User: Here are the two sequences.

The target, a toxin from Thalassobaculum or possibly one domain of it: MALYRVSRKAQSDIRDIGLHTQRQWGAGQRRKYLAGMEHRFRQLAENPDIAPERTEFNPPVRLARYEKHWVVYLVEPDGVFIVRVVHERMHLPDHLSDT

The starting design, a 94-residue minibinder: MLSDKEYEKMSPKELLERLRELAEKAKKENPKTGAGVPFFQNLAVYIAELLGKKSSGEKKKKYAEALKELIKIKSGDVSDIEKMLEILEKIINQ

In silico complex, binder last:
Amino acid sequence: MALYRVSRKAQSDIRDIGLHTQRQWGAGQRRKYLAGMEHRFRQLAENPDIAPERTEFNPPVRLARYEKHWVVYLVEPDGVFIVRVVHERMHLPDHLSDT
Amino acid sequence: MLSDKEYEKMSPKELLERLRELAEKAKKENPKTGAGVPFFQNLAVYIAELLGKKSSGEKKKKYAEALKELIKIKSGDVSDIEKMLEILEKIINQ
């Protein structure tokens, strides 16, 4: 079974997205949005090469879209490592340079 | 995955059992990484809010406080799953 791991920073990203979604649209939307996000992570773990490596980052990462967010991940032998989950309008170099 | 209407019809005991099932799945699938913790937290928060809406008086206040406690958990350690279960279990079993 393909696996995904989630960095500490990405866990914080997911919690913040959940809080924001709940505040704006309620607990039902939070549940649905985050459940869909987990499904996306499992899809990436099963097919890590869906997105190409982006060598403009150091280390190079892959970016996959989920709704209004970019899922930033690395490929591992048994799946993927989710590095960050950032809003589509964020400037990615600034957010990734601290990781 | 259950719909909002399906969750709304479940008793507090049934909701706790559903949460325990997800907890076991998360611990089994991600025993070392805590990767399932934010998603478990997501369901726990939903259940706390749902039970708060269905409750009155002291139970409603307890669920509101539980919601605040659940949201504060940030470490993402697998042990957080048991902490979140205990928060809701204590209220449901009272």

Where does the binder sit?

Expert: It lies against a strand carrying the target's Y4, R5 and V6, and a helical surface running from Q11 to F41 that includes R15, R30 and R31. Every structure and binding effect here is a model's prediction, not an experimental finding. Each step makes one replacement in the binder and is compared with the current lead, initially the starting design.

User: Is the A35L variant expected to keep, gain or lose binding?

Expert: It is likely to lose a great deal. The binder's A35, in its third helix, rests against the target's Y4, R5 and V6. With leucine there, no reliable bound arrangement emerges, so contacts cannot explain the loss. The starting design stays.

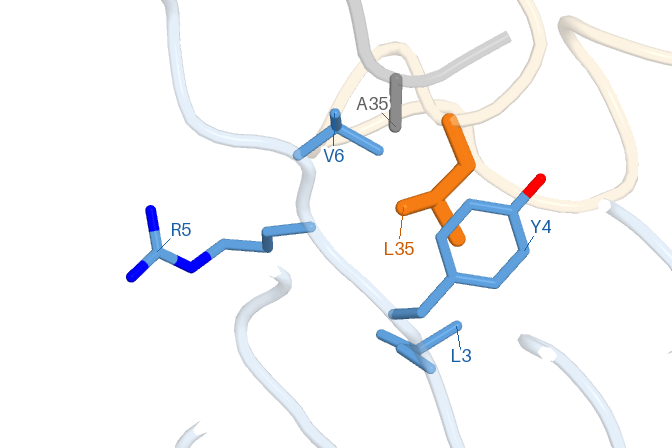
A35L beside the target's Y4, R5 and V6, with the old side chain gray, the new one orange and target residues blue. These views use one predicted model apiece and draw its polar contacts as dashes; the description keeps to bonds found in a majority of the models.

User: Is the interaction likely to be reinforced by E29I?

Expert: No, likely undermined. E29, in the binder's second helix, forms a salt bridge with the target's R42. Isoleucine has no charge and finds no lasting partner, which probably accounts for the drop.

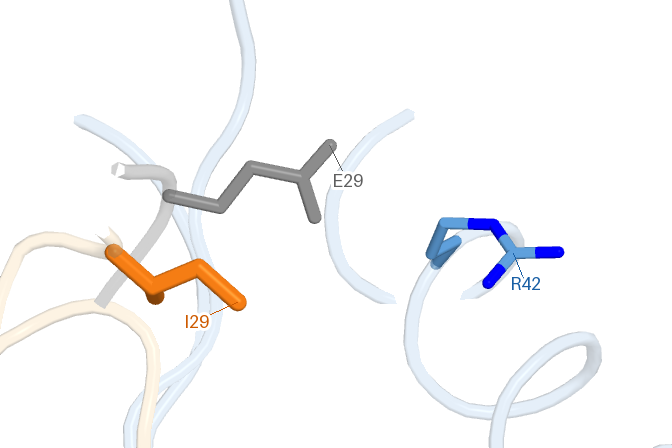
E29I with the target's R42.

User: How does the S75E variant bind compared with the current lead?

Expert: About as tightly, by prediction. This binder loop residue hydrogen-bonds to the target's R8 through its backbone, which glutamate does just as serine does.

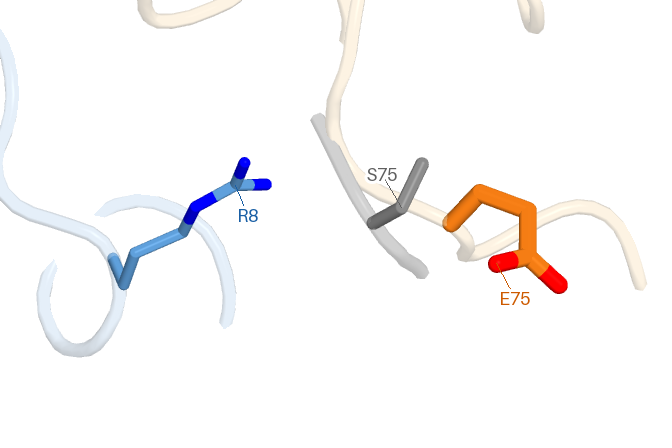
S75E with the target's R8.

User: Does N30S help or hurt?

Expert: Neither, in the model. N30, in the binder's second helix, only grazes the target's Y4. The shorter serine has no consistent contact, but there seems to be little to lose.

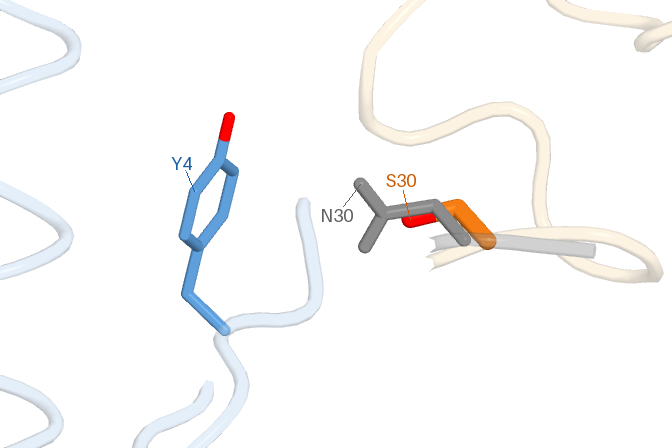
N30S with the target's Y4.

User: Is L43E something I'd regret ordering, binding-wise?

Expert: No, it is predicted to improve binding. L43, in the binder's third helix, hardly reaches the target's R31. Glutamate lies along that arginine and forms a salt bridge with it, the likely source of the gain, although some contact with the target's Y4 and R5 fades. L43E becomes the current lead.

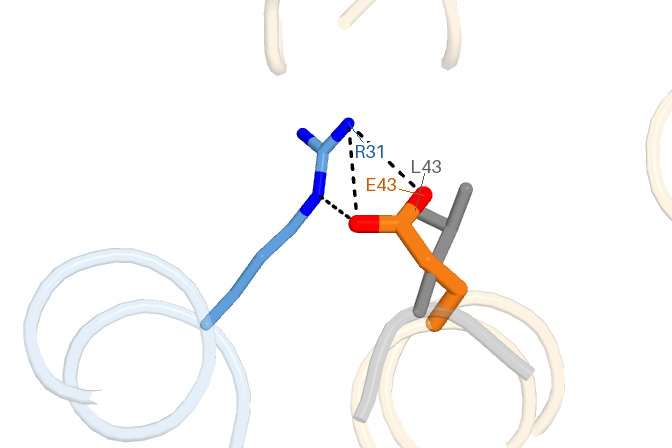
L43E with the target's R31.

User: Suppose someone swaps in L2Y. Is that an upgrade?

Expert: No, the prediction is more of a wash. Position 2, in the binder's opening loop, hydrogen-bonds to the target's R31 through its backbone with either residue, so the ring appears to add little.

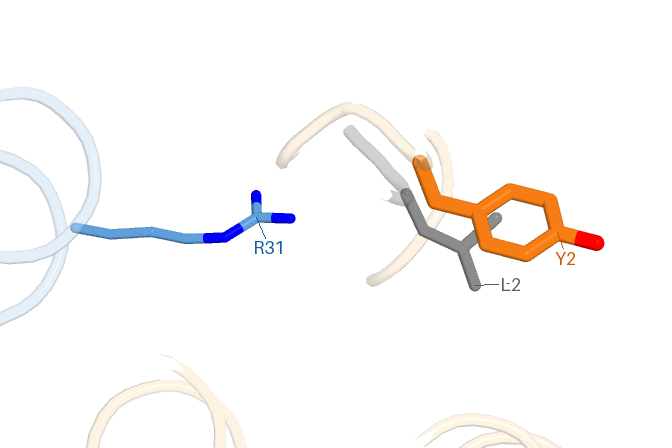
L2Y with the target's R31.

User: Should M1E keep, gain or lose binding?

Expert: It is likely to keep it. The binder's M1 leans on the target's R31 and A35, while glutamate settles on nothing. Those contacts at the chain's tip seem dispensable.

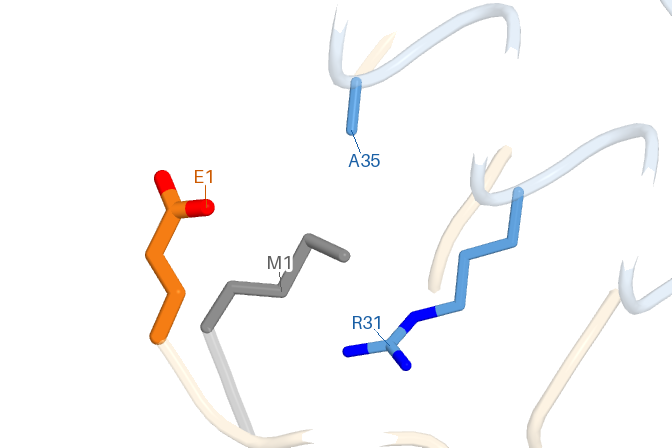
M1E with the target's R31 and A35.

User: Is V45A likely to strengthen the interaction?

Expert: No, it likely weakens it. V45, in the binder's third helix, sits against the target's R30, which alanine only skims. An arginine's hydrocarbon stem offers a nonpolar surface, and valine probably covers it better.

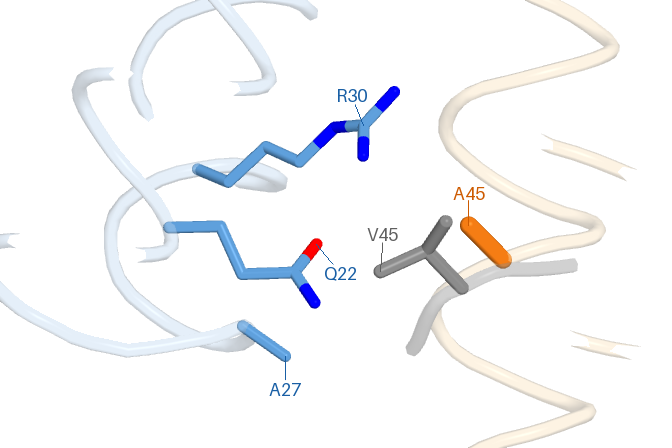
V45A with the target's Q22, A27 and R30.

User: Describe how N30Q binds relative to the current lead.

Expert: It is predicted to bind more tightly. In the current lead, the binder's N30 has no stable partner, whereas glutamine hydrogen-bonds to the target's Q11. One more methylene plausibly gives the amide a reach that asparagine and serine lack. The current lead is now L43E/N30Q.

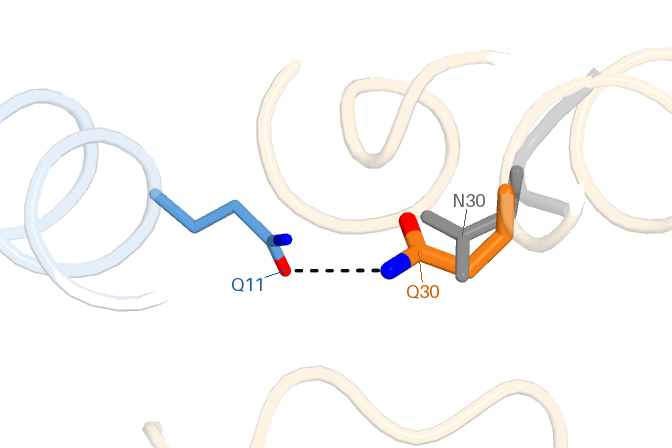
N30Q with the target's Q11.

User: Does L67A help or hurt?

Expert: It hurts predicted binding. L67, in the binder's fourth helix, just brushes the target's Q22, and alanine loses that touch. The binder's E49 also trades a hydrogen bond to the target's A27 backbone for one to Q22. These small changes hardly explain the drop; leucine may help hold the binder's helices in place.

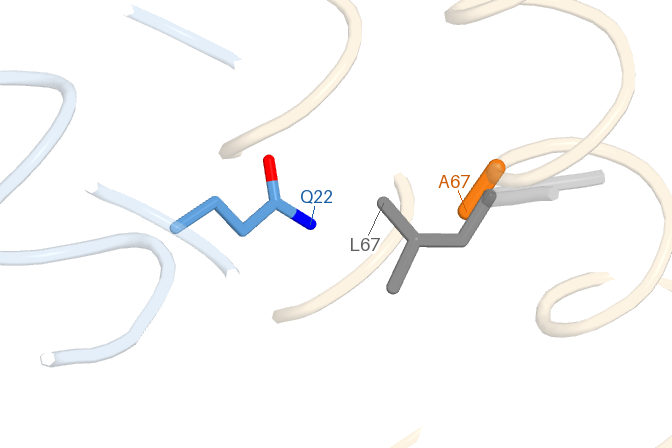
L67A with the target's Q22.

User: Would I regret ordering Y46E?

Expert: Probably, since predicted binding gets much worse. Y46, in the binder's third helix, spreads over the target's A27, G28 and R31. Glutamate gains salt bridges to R30 and R31 but leaves G28, and the binder's N42 loses its hydrogen bonds to R30 and the R31 backbone. The broad ring seems to seat this helix in a way that charge cannot.

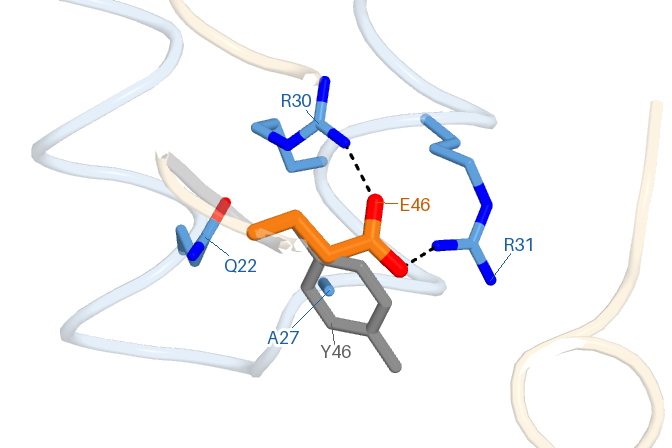
Y46E with the target's Q22, A27, R30 and R31, the old binder overlaid on the new pose.

User: Would swapping in V45D be an upgrade?

Expert: No, a predicted downgrade. Aspartate turns valine's nonpolar contact with the target's R30 into a salt bridge, but hydrogen bonds vanish between the binder's N42 and R30, and between its G34 backbone and the target's Q11. Taken with alanine's result, this suggests position 45 needs nonpolar bulk.

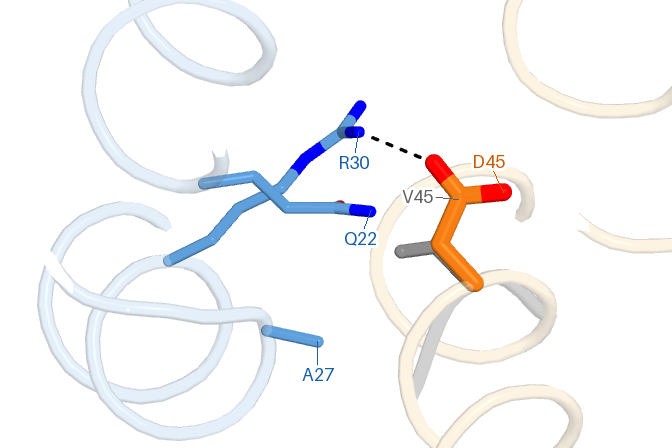
V45D with the target's Q22, A27 and R30.

User: Is K74R expected to keep, gain or lose binding?

Expert: It is likely to keep it. The backbone of K74, in a binder loop, hydrogen-bonds to the target's R15. Arginine gives up that bond and puts its positive charge near R15. That sounds unfavorable, so the contacts don't explain the tolerance.

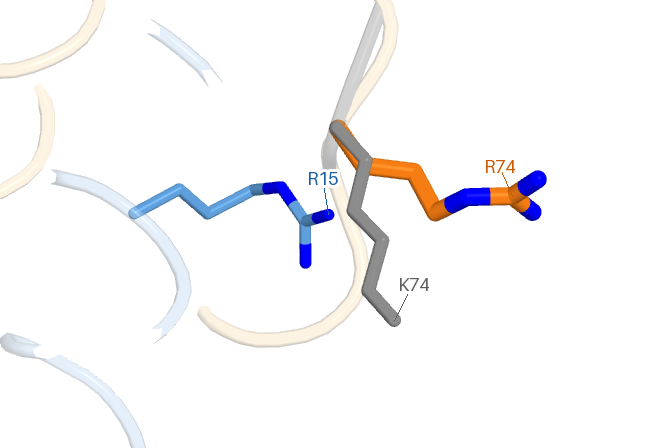
K74R with the target's R15.

User: Is the interaction likely to be reinforced by A35L, this time in the current lead?

Expert: Yes, likely reinforced. Here the binder's A35 touches just the target's Y4, while leucine reaches Y4, V6, E38 and F41. Covering this largely nonpolar patch seems to outweigh the hydrogen bonds lost from the binder's G34 and N42.

The same replacement fares very badly in the starting design. Perhaps L43E, N30Q or both seat the binder so that leucine fits, but no variant separates their roles. The current lead becomes L43E/N30Q/A35L.

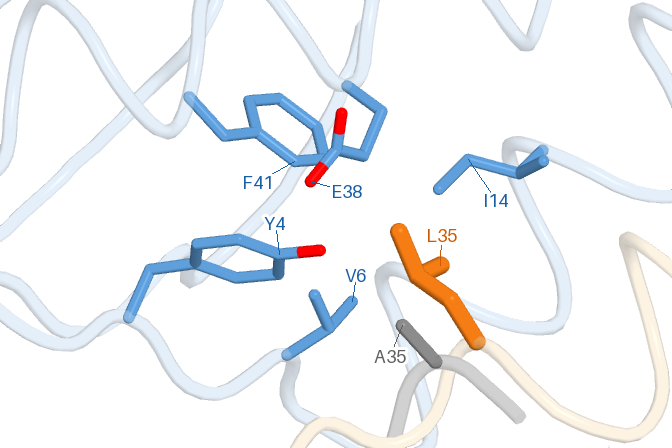
A35L with the target's Y4, V6, I14, E38 and F41.

User: How does Q41D compare with the current lead?

Expert: It is predicted to bind far more weakly. Q41, in the binder's third helix, lightly touches the target's R15 and R30. Aspartate keeps only faint contact with R30 and forms no salt bridge. The contacts don't account for so large a loss, though aspartate's poor fit in helices may contribute.

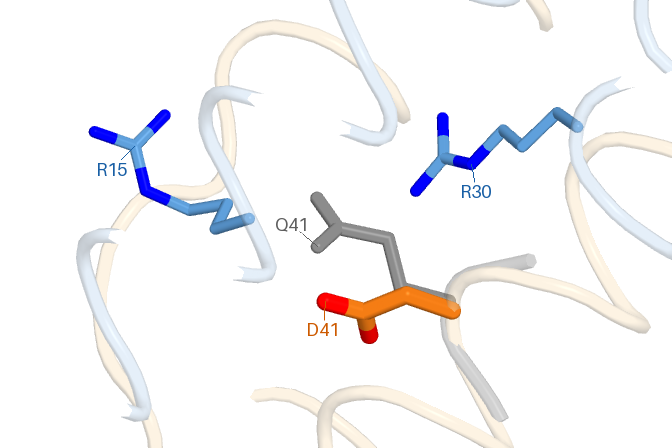
Q41D with the target's R15 and R30.

User: Does E49T help or hurt?

Expert: Neither, by prediction. E49, further along that binder helix, rests on the target's A27 and hydrogen-bonds to its backbone. The shorter threonine drops the bond and scarcely meets A27, apparently at little cost.

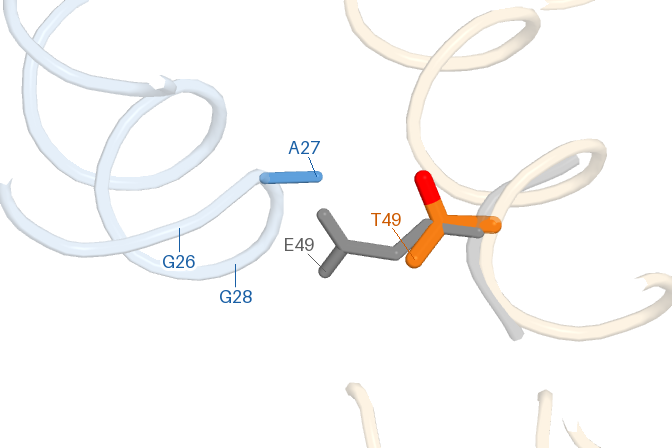
E49T with the target's G26, A27 and G28.

User: Is E49V an order I'd regret?

Expert: Not really; expected binding is about the same. Valine also gives up the hydrogen bond and only grazes the target's A27. Charged, polar and nonpolar residues fare alike, suggesting this position contributes little.

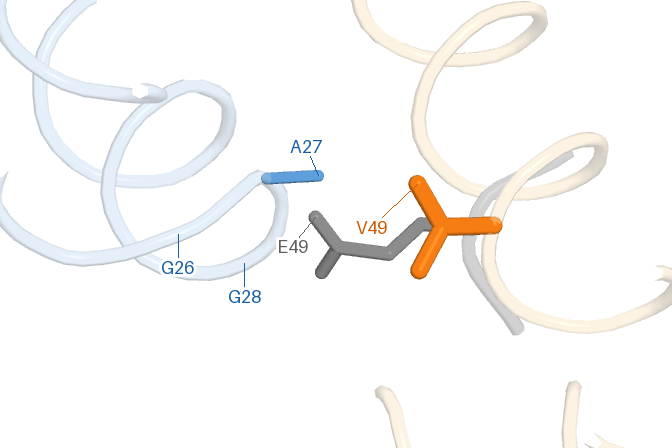
E49V with the target's G26, A27 and G28.

User: Suppose K32N goes in. Is that an upgrade?

Expert: No, a large predicted downgrade. K32, in the binder's second helix, has only glancing contact with the target's Y4 and R5. Asparagine has none that persists, and the binder's L35 loses touch with the target's E38. That explains little of such a fall, although a change in local helix shape could be involved.

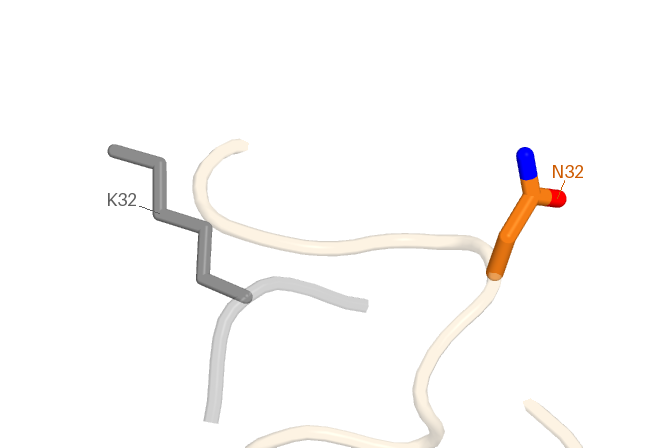
K32N, with the old binder overlaid on the new pose and no target residue near enough to draw.

User: Which design comes out best overall?

Expert: L43E/N30Q/A35L, which is predicted to bind far better than the starting design and has a confidently modelled interface.

Its sequence: MLSDKEYEKMSPKELLERLRELAEKAKKEQPKTGLGVPFFQNEAVYIAELLGKKSSGEKKKKYAEALKELIKIKSGDVSDIEKMLEILEKIINQ

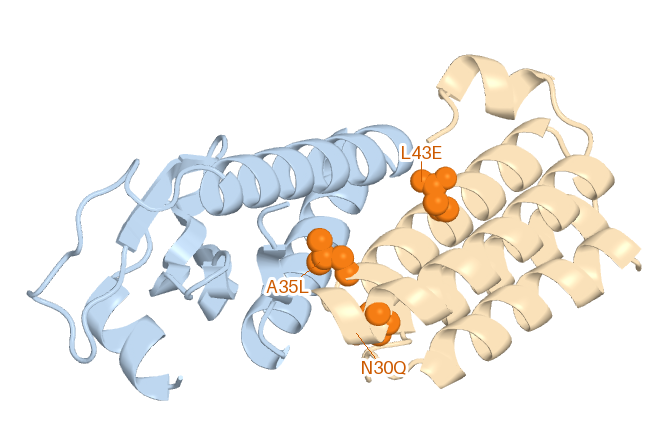
The final complex, with the target pale blue, the binder pale orange and the side chains that differ from the start as orange spheres.

User: So what does this target want from a binder?

Expert: The predictions favor an interface carried mainly by the binder's third helix. They call for an acid at 43 to pair with the target's R31, a broad ring at 46 over A27, G28 and R31, and nonpolar bulk at 45 beside R30. Leucine at 35 suits the patch around the target's Y4, V6 and F41, but that gain appears only with E43 and Q30 present. From the second helix, glutamine at 30 reaches the target's Q11.

The binder's D4 and Y7 also meet the target's R31, its F39 lies against L34, and its N42 hydrogen-bonds to R30, though no replacement tests them. Binder positions 1, 2, 49, 74 and 75 tolerate the replacements tried.

The predictions argue against adding acids wherever an arginine is near: at binder positions 41, 45 and 46, they lower expected binding, even where salt bridges form. They also favor keeping the binder's E29, K32, Q41 and L67, whose replacement is costly despite their having little or no contact with the target in the final model.